# Nanobody recognition of a *Pseudomonas* Tsi6 domain-containing protein

Target, the Tsi6 domain-containing protein: MKPTTPLGYVQKAIDITAQRNKACPAYPIYGMLLNQLDYVKAVFEGREQDKSKLHQLSIGAIASKDFEENDPELARALKDAYYVAIQSARGLKVQLPD

Starting nanobody, numbered sequentially along the chain: QVQLQESGGGLVQPGGSLRLSCAASGSISSILAMGWYRQDPGKGRELVALISRSGIIFYAGSVKGRFTISRDNAKNTVYLEMSSLKPEDTAVYYCNAYKATTDFDYDKFWGQGTQVTVSS

Computed backbone of the complex, before any changes:
């Protein structure tokens, strides 16, 4: 189901990444992705006021570098979450992917 | 920059055993995990086993119970003890490492690969 809010895209990426992390907890990259996504979620929920780390997110680059071929579902979810997060970082009215 | 040196591959009969080693050198202080992938010709690399910095271990289902990964922190070396080897284990085995570069990013490093051949 396609999310209808920016937070929905962030939550979808969290859910998929958490599912992958549960299946392979020794793979350290899932935990790193979850840390970044949890930060974005806190920003969108108003629980985190320091938006400066939104400019340091690597979730989109990680998606392209490490998941595009072997986990395209995760790669797409990470890129979509990055797309909404970087617009918020730039002070823009957030448009949804697609 | 991380350098990974594999050793221990070779030719064995079905049911045989091998021990792969991978020594890490260079800028190794921020390695998060090390492990082994394998690759058949014409296919992508398949995760075989992984050990995290904290000691959490993963095995692929196809090798669980037959392979054991371990780490010697003093030597910065990981080992893969392979037993009950089958022809389908034939592959090039690659050591890999995940190294943190920032709070939010990492690099992935690969060894040159070592051939394991299990003749039927």
């Amino acid at each position: 189901m396609k999310p209808t809010t920016p937070l929905g895209y962030v939550q979808k990426a969290i859910d998929i990444t958490a599912q992958r992390n549960k299946a392979c907890p020794a793979y350290p990259i899932y935990g790193m992705l979850l840390n970044q996504l949890d930060y974005v979620k806190a920003v969108f929920e108003g629980r985190e006021q320091d938006k400066s780390k939104l400019h340091q997110l690597s979730i989109g680059a990680i998606a392209s570098k490490d998941f595009e071929e072997n986990d395209p579902e995760l790669a797409r979810a990470l890129k979509d979450a990055y797309y909404v997060a970087i617009q918020s970082a730039r002070g823009l009215k957030v448009q949804l992917p697609d | 920059q991380v350098q990974l040196q594999e050793s221990g591959g070779g030719l064995v009969q079905p049911g045989g055993s091998l021990r792969l080693s991978c020594a890490a050198s260079g800028s190794i202080s921020s390695i998060l995990a090390m492990g082994w992938y394998r690759q058949d010709p014409g296919k992508g690399r398949e995760l075989v086993a992984l050990i995290s910095r904290s000691g959490i271990i993963f095995y692929a289902g196809s090798v669980k119970g037959r392979f054991t990964i371990s780490r010697d922190n003093a030597k910065n070396t990981v080992y893969l003890e392979m037993s009950s080897l089958k022809p389908e284990d034939t592959a090039v085995y690659y050591c890999n490492a995940y190294k943190a570069t920032t709070d939010f990013d990492y690099d992935k490093f690969w060894g040159q690969g070592t051939q394991v051949t299990v003749s039927s």

All structures and binding outcomes described here were computed, not measured.

## 1. Position 52

The mutant with S to N at position 52, in CDR2, scored above the starting design and was carried forward. Serine had only grazed A26 in a target loop. The longer asparagine packed against it, perhaps closing a small gap.

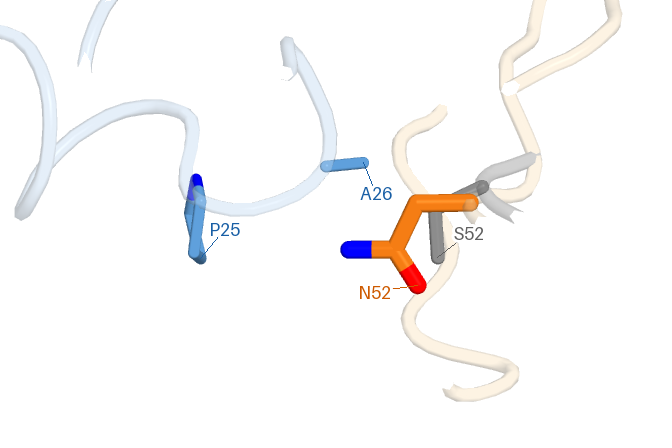
S to N at binder position 52 beside target P25 and A26, with the old side chain gray, the new one orange and target residues blue. Throughout, dashed lines are the polar contacts of just the one model drawn; a bond that most other predictions lack is treated as absent in the text.

## 2. Position 32

L to D at position 32, in CDR1, scored level with the best design so far and was not kept. Both residues packed on target P28, suggesting that this contact did not require a hydrophobic side chain. Elsewhere, binder Y106 reached target K65, while binder F104 lost its packing on Y39 and its backbone hydrogen bond to Q36.

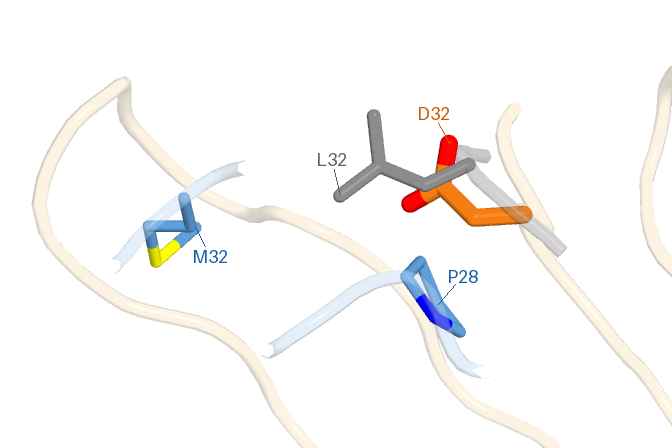
L to D at binder position 32, with target P28 and M32.

## 3. Position 106

Changing Y to S at position 106, in CDR3, was expected to reduce affinity sharply. Tyrosine had packed on the target's helical I29, M32 and I62 and hydrogen-bonded to D66. The mutant could not be placed reliably, probably because serine was too small to cover that hydrophobic patch.

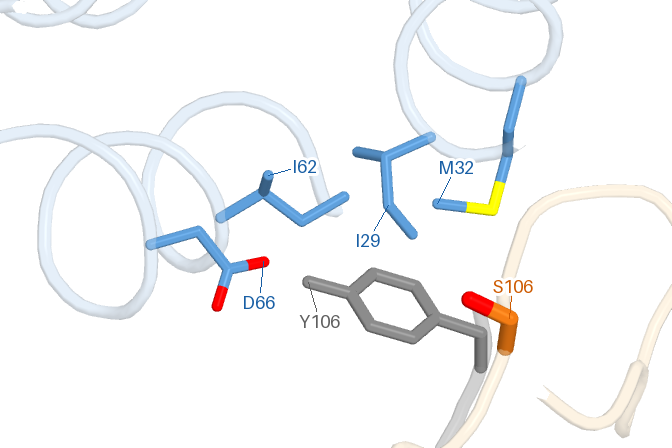
Y to S at binder position 106, with target I29, M32, I62 and D66.

## 4. Position 104

F to L at position 104, in CDR3, left predicted affinity about unchanged and was set aside. Leucine kept the backbone hydrogen bonds to target Q36 and S58 and the packing on Q36, but lost Y39, K53, Q56 and L57. Binder Y106 gained packing on D66. The preserved backbone bonds may have cushioned the loss.

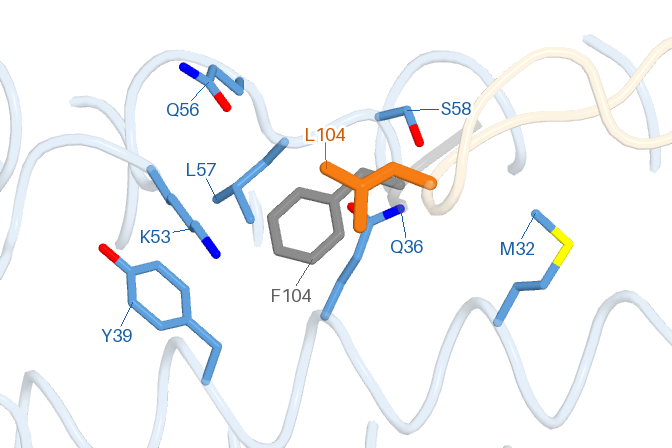
F to L at binder position 104, with target residues including Q36, Y39 and L57.

## 5. Position 50

The mutant with L to A at position 50, in CDR2, scored far below the best design so far. Leucine had rested against target A26 and Y27, whereas alanine only brushed A26. Binder I56 also lost its packing on A26, so shortening one side chain apparently loosened the wider fit.

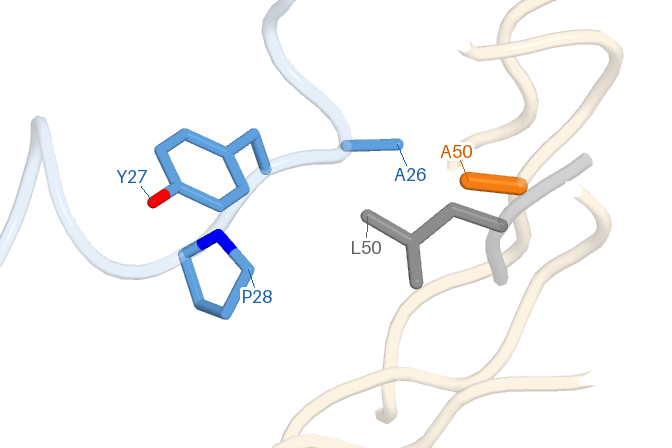
L to A at binder position 50, with target A26, Y27 and P28.

## 6. Position 50

Y in place of L at position 50 was expected to reduce affinity greatly. No dependable binding arrangement emerged. A rigid aromatic ring may have been too bulky for the space leucine filled beside target A26 and Y27.

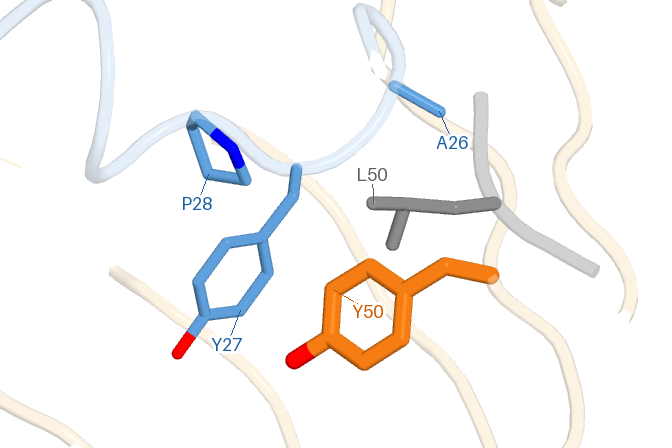
L to Y at binder position 50, with target A26, Y27 and P28.

## 7. Position 58

With F to L at position 58, in CDR2, the mutant scored below the best design so far. Both side chains packed on target C24, so the contacts did not explain the decline.

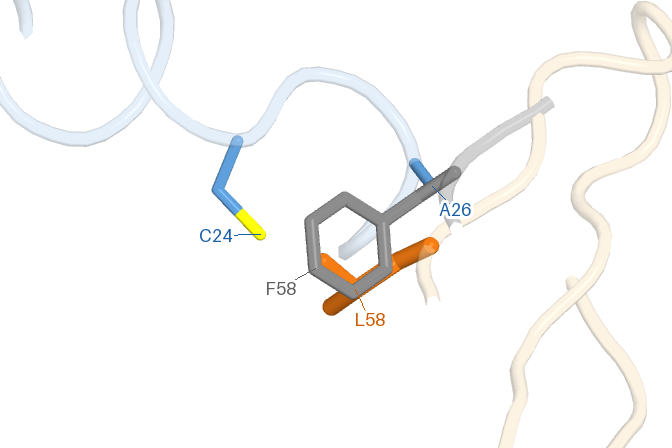
F to L at binder position 58, with target C24 and A26.

## 8. Position 50

L to I at position 50 scored about even with the best design so far, and leucine stayed. Isoleucine, of equal size and similarly hydrophobic, preserved the packing on target A26 and Y27. Binder Y106 picked up target K65, while binder F104 let go of Y39.

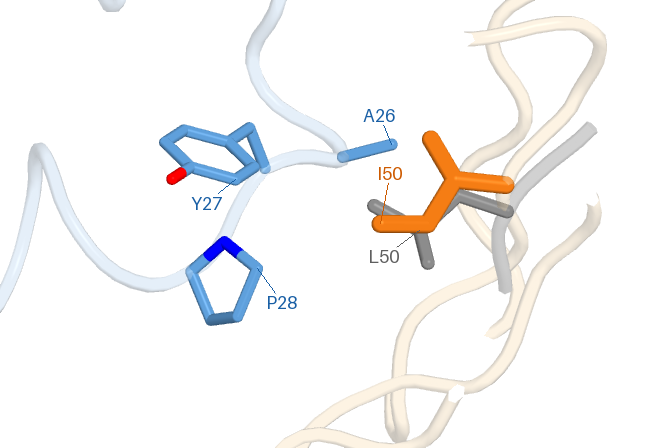
L to I at binder position 50, with target A26, Y27 and P28.

## 9. Position 104

F to W at position 104 was expected to enhance affinity greatly, and joined N52 in the best design so far. Tryptophan kept the same target partners: backbone hydrogen bonds to Q36 and S58, and packing on Q36, Y39, K53, Q56 and L57. Its larger ring may have filled this mostly helical site more completely than either phenylalanine or leucine.

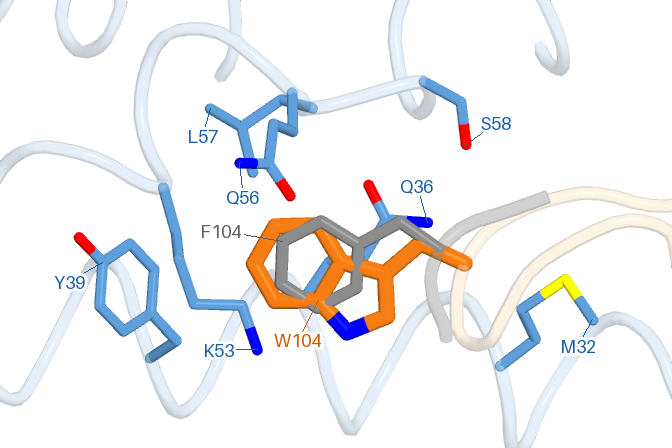
F to W at binder position 104, with target residues including Q36, Y39 and L57.

## 10. Position 52

Reverting N to S at position 52 scored far below the best design so far. Asparagine had packed on target A26, and without it the mutant's placement was uncertain. That small contact may have helped seat CDR2 in this design.

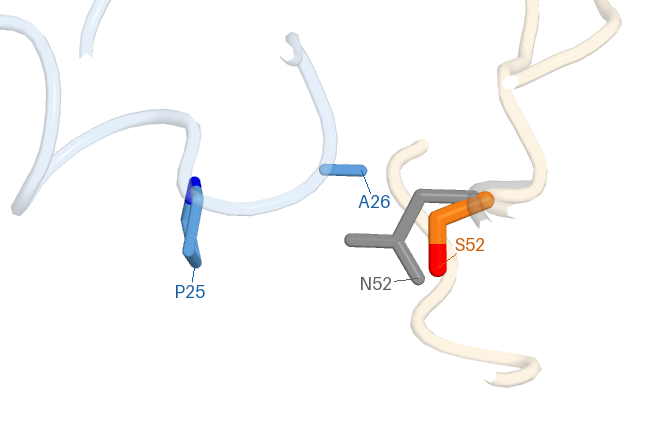
N to S at binder position 52, overlaid on the earlier design's pose, with target P25 and A26.

## 11. Positions 56, 58 and 103

This mutant combined I to V at position 56, F to S at position 58 and D to E at position 103. It scored above the best design so far, and all three edits were carried forward.

In CDR2, valine kept target P25 but gave up A26, while serine still packed on C24 and added a hydrogen bond to the A26 backbone. In CDR3, aspartate had only skimmed target M32, whereas the longer glutamate formed a salt bridge with K53. Either polar contact could have helped, but no edit was tested alone.

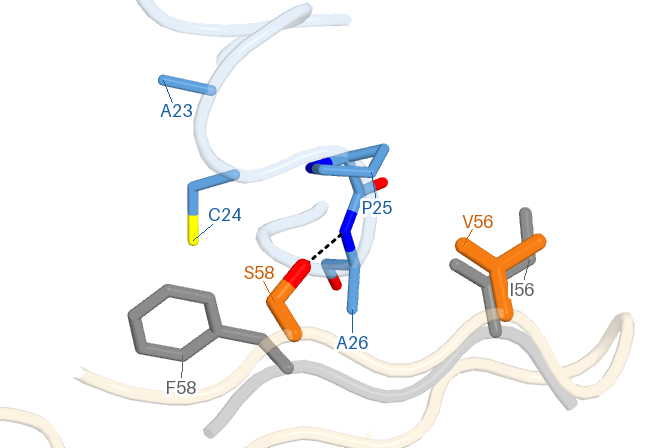
F to S at binder position 58 and I to V at position 56, with target A23 through A26.

## 12. Position 105

D to G at position 105, in CDR3, made little difference to expected affinity and was not adopted. Both residues lay at the fringe of target M32, suggesting that the aspartate side chain contributed little.

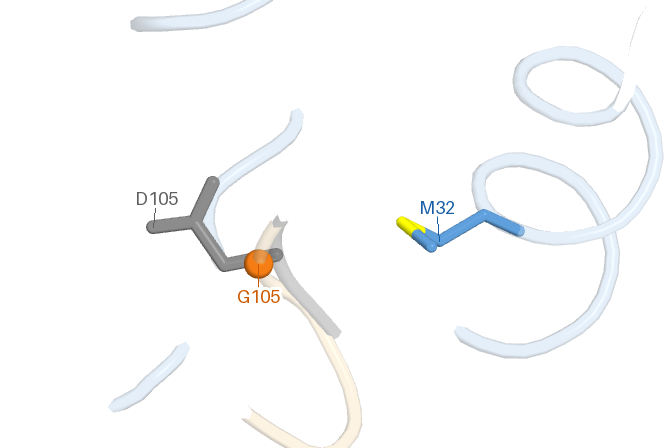
D to G at binder position 105, with target M32.

## 13. Positions 52, 58 and 104

Together, N to S at position 52, S to F at position 58 and W to F at position 104 scored far below the best design so far. Binder S52 only grazed target A26, F58 kept C24 but lost the hydrogen bond to A26, and F104 no longer reached Y39. Losing tryptophan plausibly mattered, given its earlier effect, but the three contributions could not be separated.

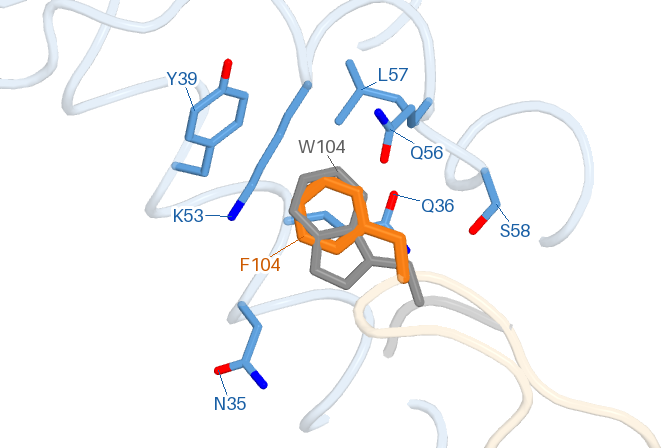
W to F at binder position 104, with target residues including Q36, Y39 and L57.

## 14. Position 105

D to P at position 105 was expected to reduce affinity. Aspartate's slight contact with target M32 gave way to no stable contact. Binder E103 also lost its salt bridge to K53, and W104 lost its packing on Y39 and its backbone bond to target S58. Since glycine had been tolerated, proline's constrained backbone probably distorted the loop.

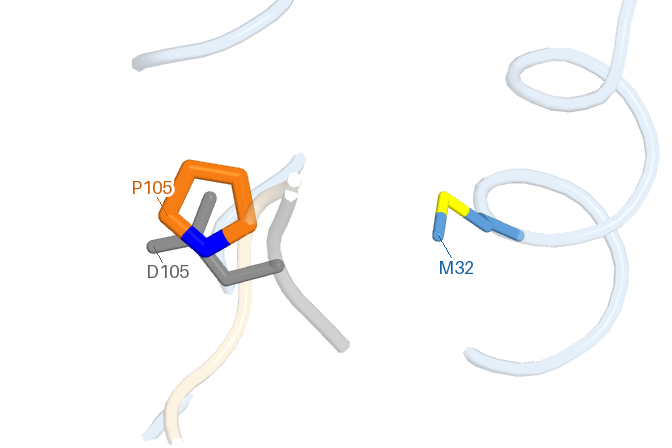
D to P at binder position 105, with target M32.

## 15. Positions 50, 57 and 103

A mutant carrying L to A at position 50, I to F at position 57 and E to D at position 103 scored far below the best design so far. Alanine again gave up the packing on target A26 and Y27, and aspartate lost the K53 salt bridge. In CDR2, isoleucine had brushed target A26, and phenylalanine merely brushed P25 as well. Binder Y106 gained K65. Alanine alone had been costly earlier, making it a likely contributor.

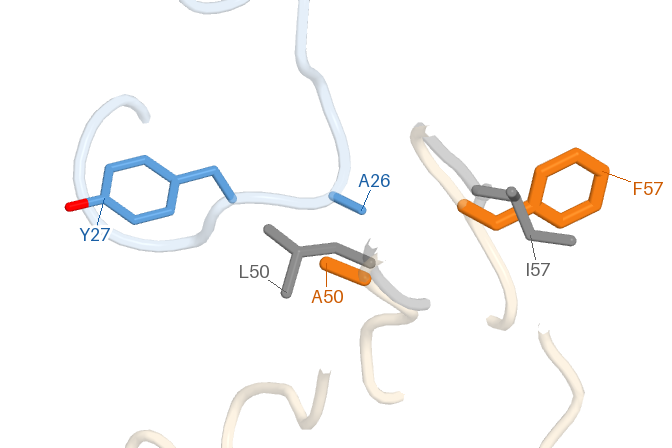
L to A at binder position 50 and I to F at position 57, with target A26 and Y27.

## 16. Position 50

Predicted affinity held roughly steady with L to M at position 50, and the edit was not kept. Methionine packed on target A26 and Y27, as leucine and isoleucine had. The failures of alanine and tyrosine suggested that a medium-sized hydrophobic side chain suited this space.

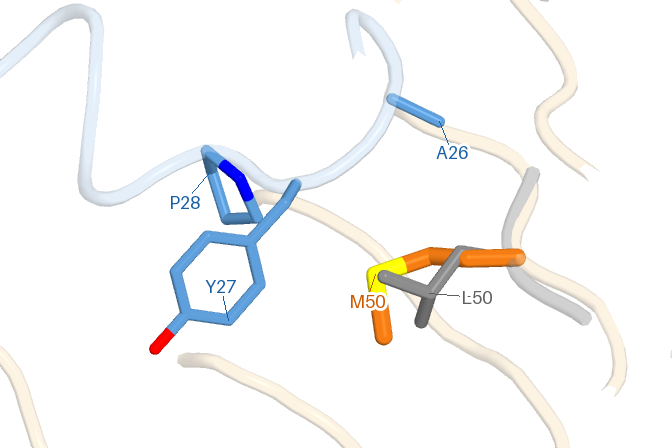
L to M at binder position 50, with target A26, Y27 and P28.

## 17. Position 108

K to W at position 108, in CDR3, was expected to reduce affinity markedly. Lysine had formed a salt bridge with the target's helical D66. Uncharged tryptophan only skirted K65 and D66, and its bulk apparently did not compensate for the lost charge pair.

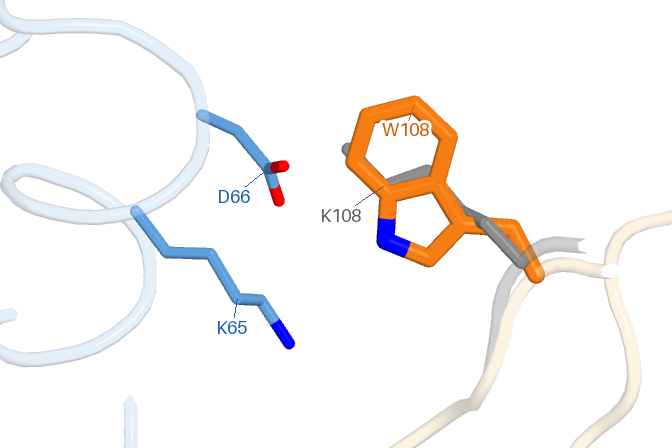
K to W at binder position 108, with target K65 and D66.

## 18. Positions 58, 98 and 108

S to H at position 58, Y to S at position 98 and K to R at position 108 jointly scored far below the best design so far. Histidine kept target C24 but lost the hydrogen bond to A26. In CDR3, tyrosine had covered target Y27, P28 and I29, where serine made no lasting contact. Arginine preserved the D66 salt bridge and added a hydrogen bond to Y27. The first two edits therefore seemed the likelier causes, though none was isolated.

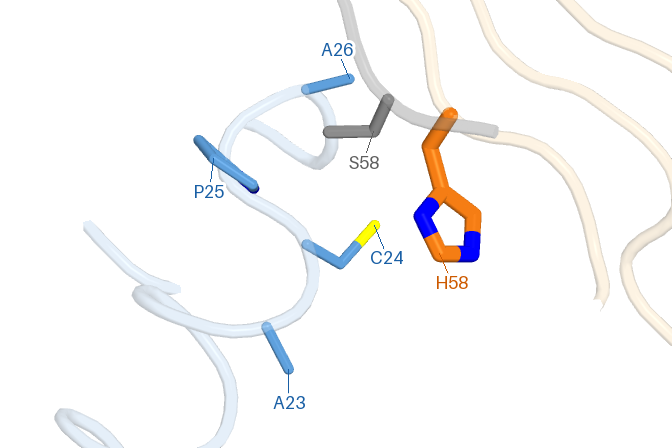
S to H at binder position 58, with target A23 through A26.

## 19. Position 52

N to S at position 52 scored on a par with the best design so far, and asparagine was retained. Packing on target A26 dwindled to a graze, while binder D105 gained a salt bridge with K65. The same edit had been very costly in mutant 10. The new bridge, or the contacts acquired in mutant 11, may have made asparagine less important.

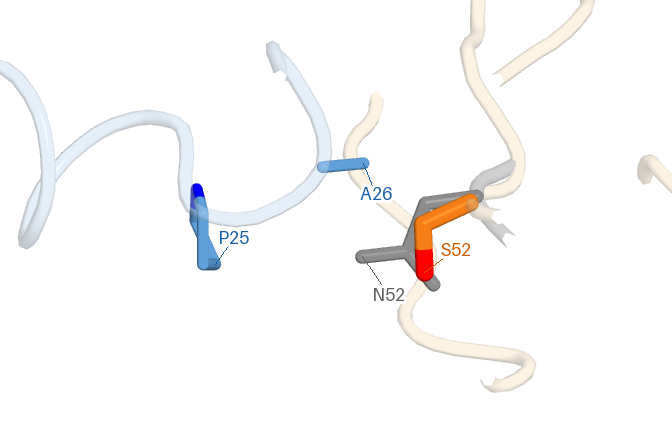
N to S at binder position 52, with target P25 and A26.

## What the target wants from a binder

Mutant 11 was the best design overall, scoring far above the start with a confidently predicted interface. It carried N52, V56, S58, E103 and W104.

Final nanobody: QVQLQESGGGLVQPGGSLRLSCAASGSISSILAMGWYRQDPGKGRELVALINRSGVISYAGSVKGRFTISRDNAKNTVYLEMSSLKPEDTAVYYCNAYKATTEWDYDKFWGQGTQVTVSS

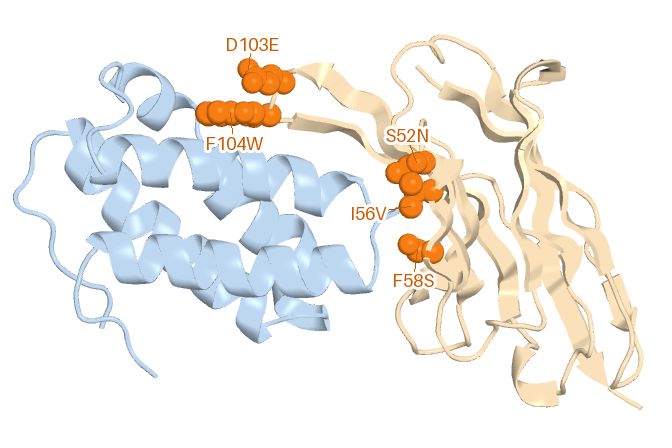
The final complex, with the target pale blue, the binder pale orange and side chains that differ from the start as orange spheres.

In CDR3, the predictions favored large aromatic residues against the target's helices: tryptophan at 104 beside Q36 and Y39, and tyrosine at 106 over I29, M32 and I62. They also favored a positive charge at 108, facing D66. Tyrosine at 98 over Y27 to I29 and glutamate at 103 opposite K53 were supported only by combined edits.

Along the target's C24 to Y27 loop, the predictions favored leucine, isoleucine or methionine at binder position 50. Asparagine at 52 helped, depending on the surrounding design. Serine at 58 offered a hydrogen bond to the target backbone, although its own benefit was never isolated.

Binder position 32 tolerated aspartate, and 105 tolerated glycine. The predictions argued against alanine or tyrosine at 50, leucine at 58, proline at 105, serine at 106 and tryptophan at 108.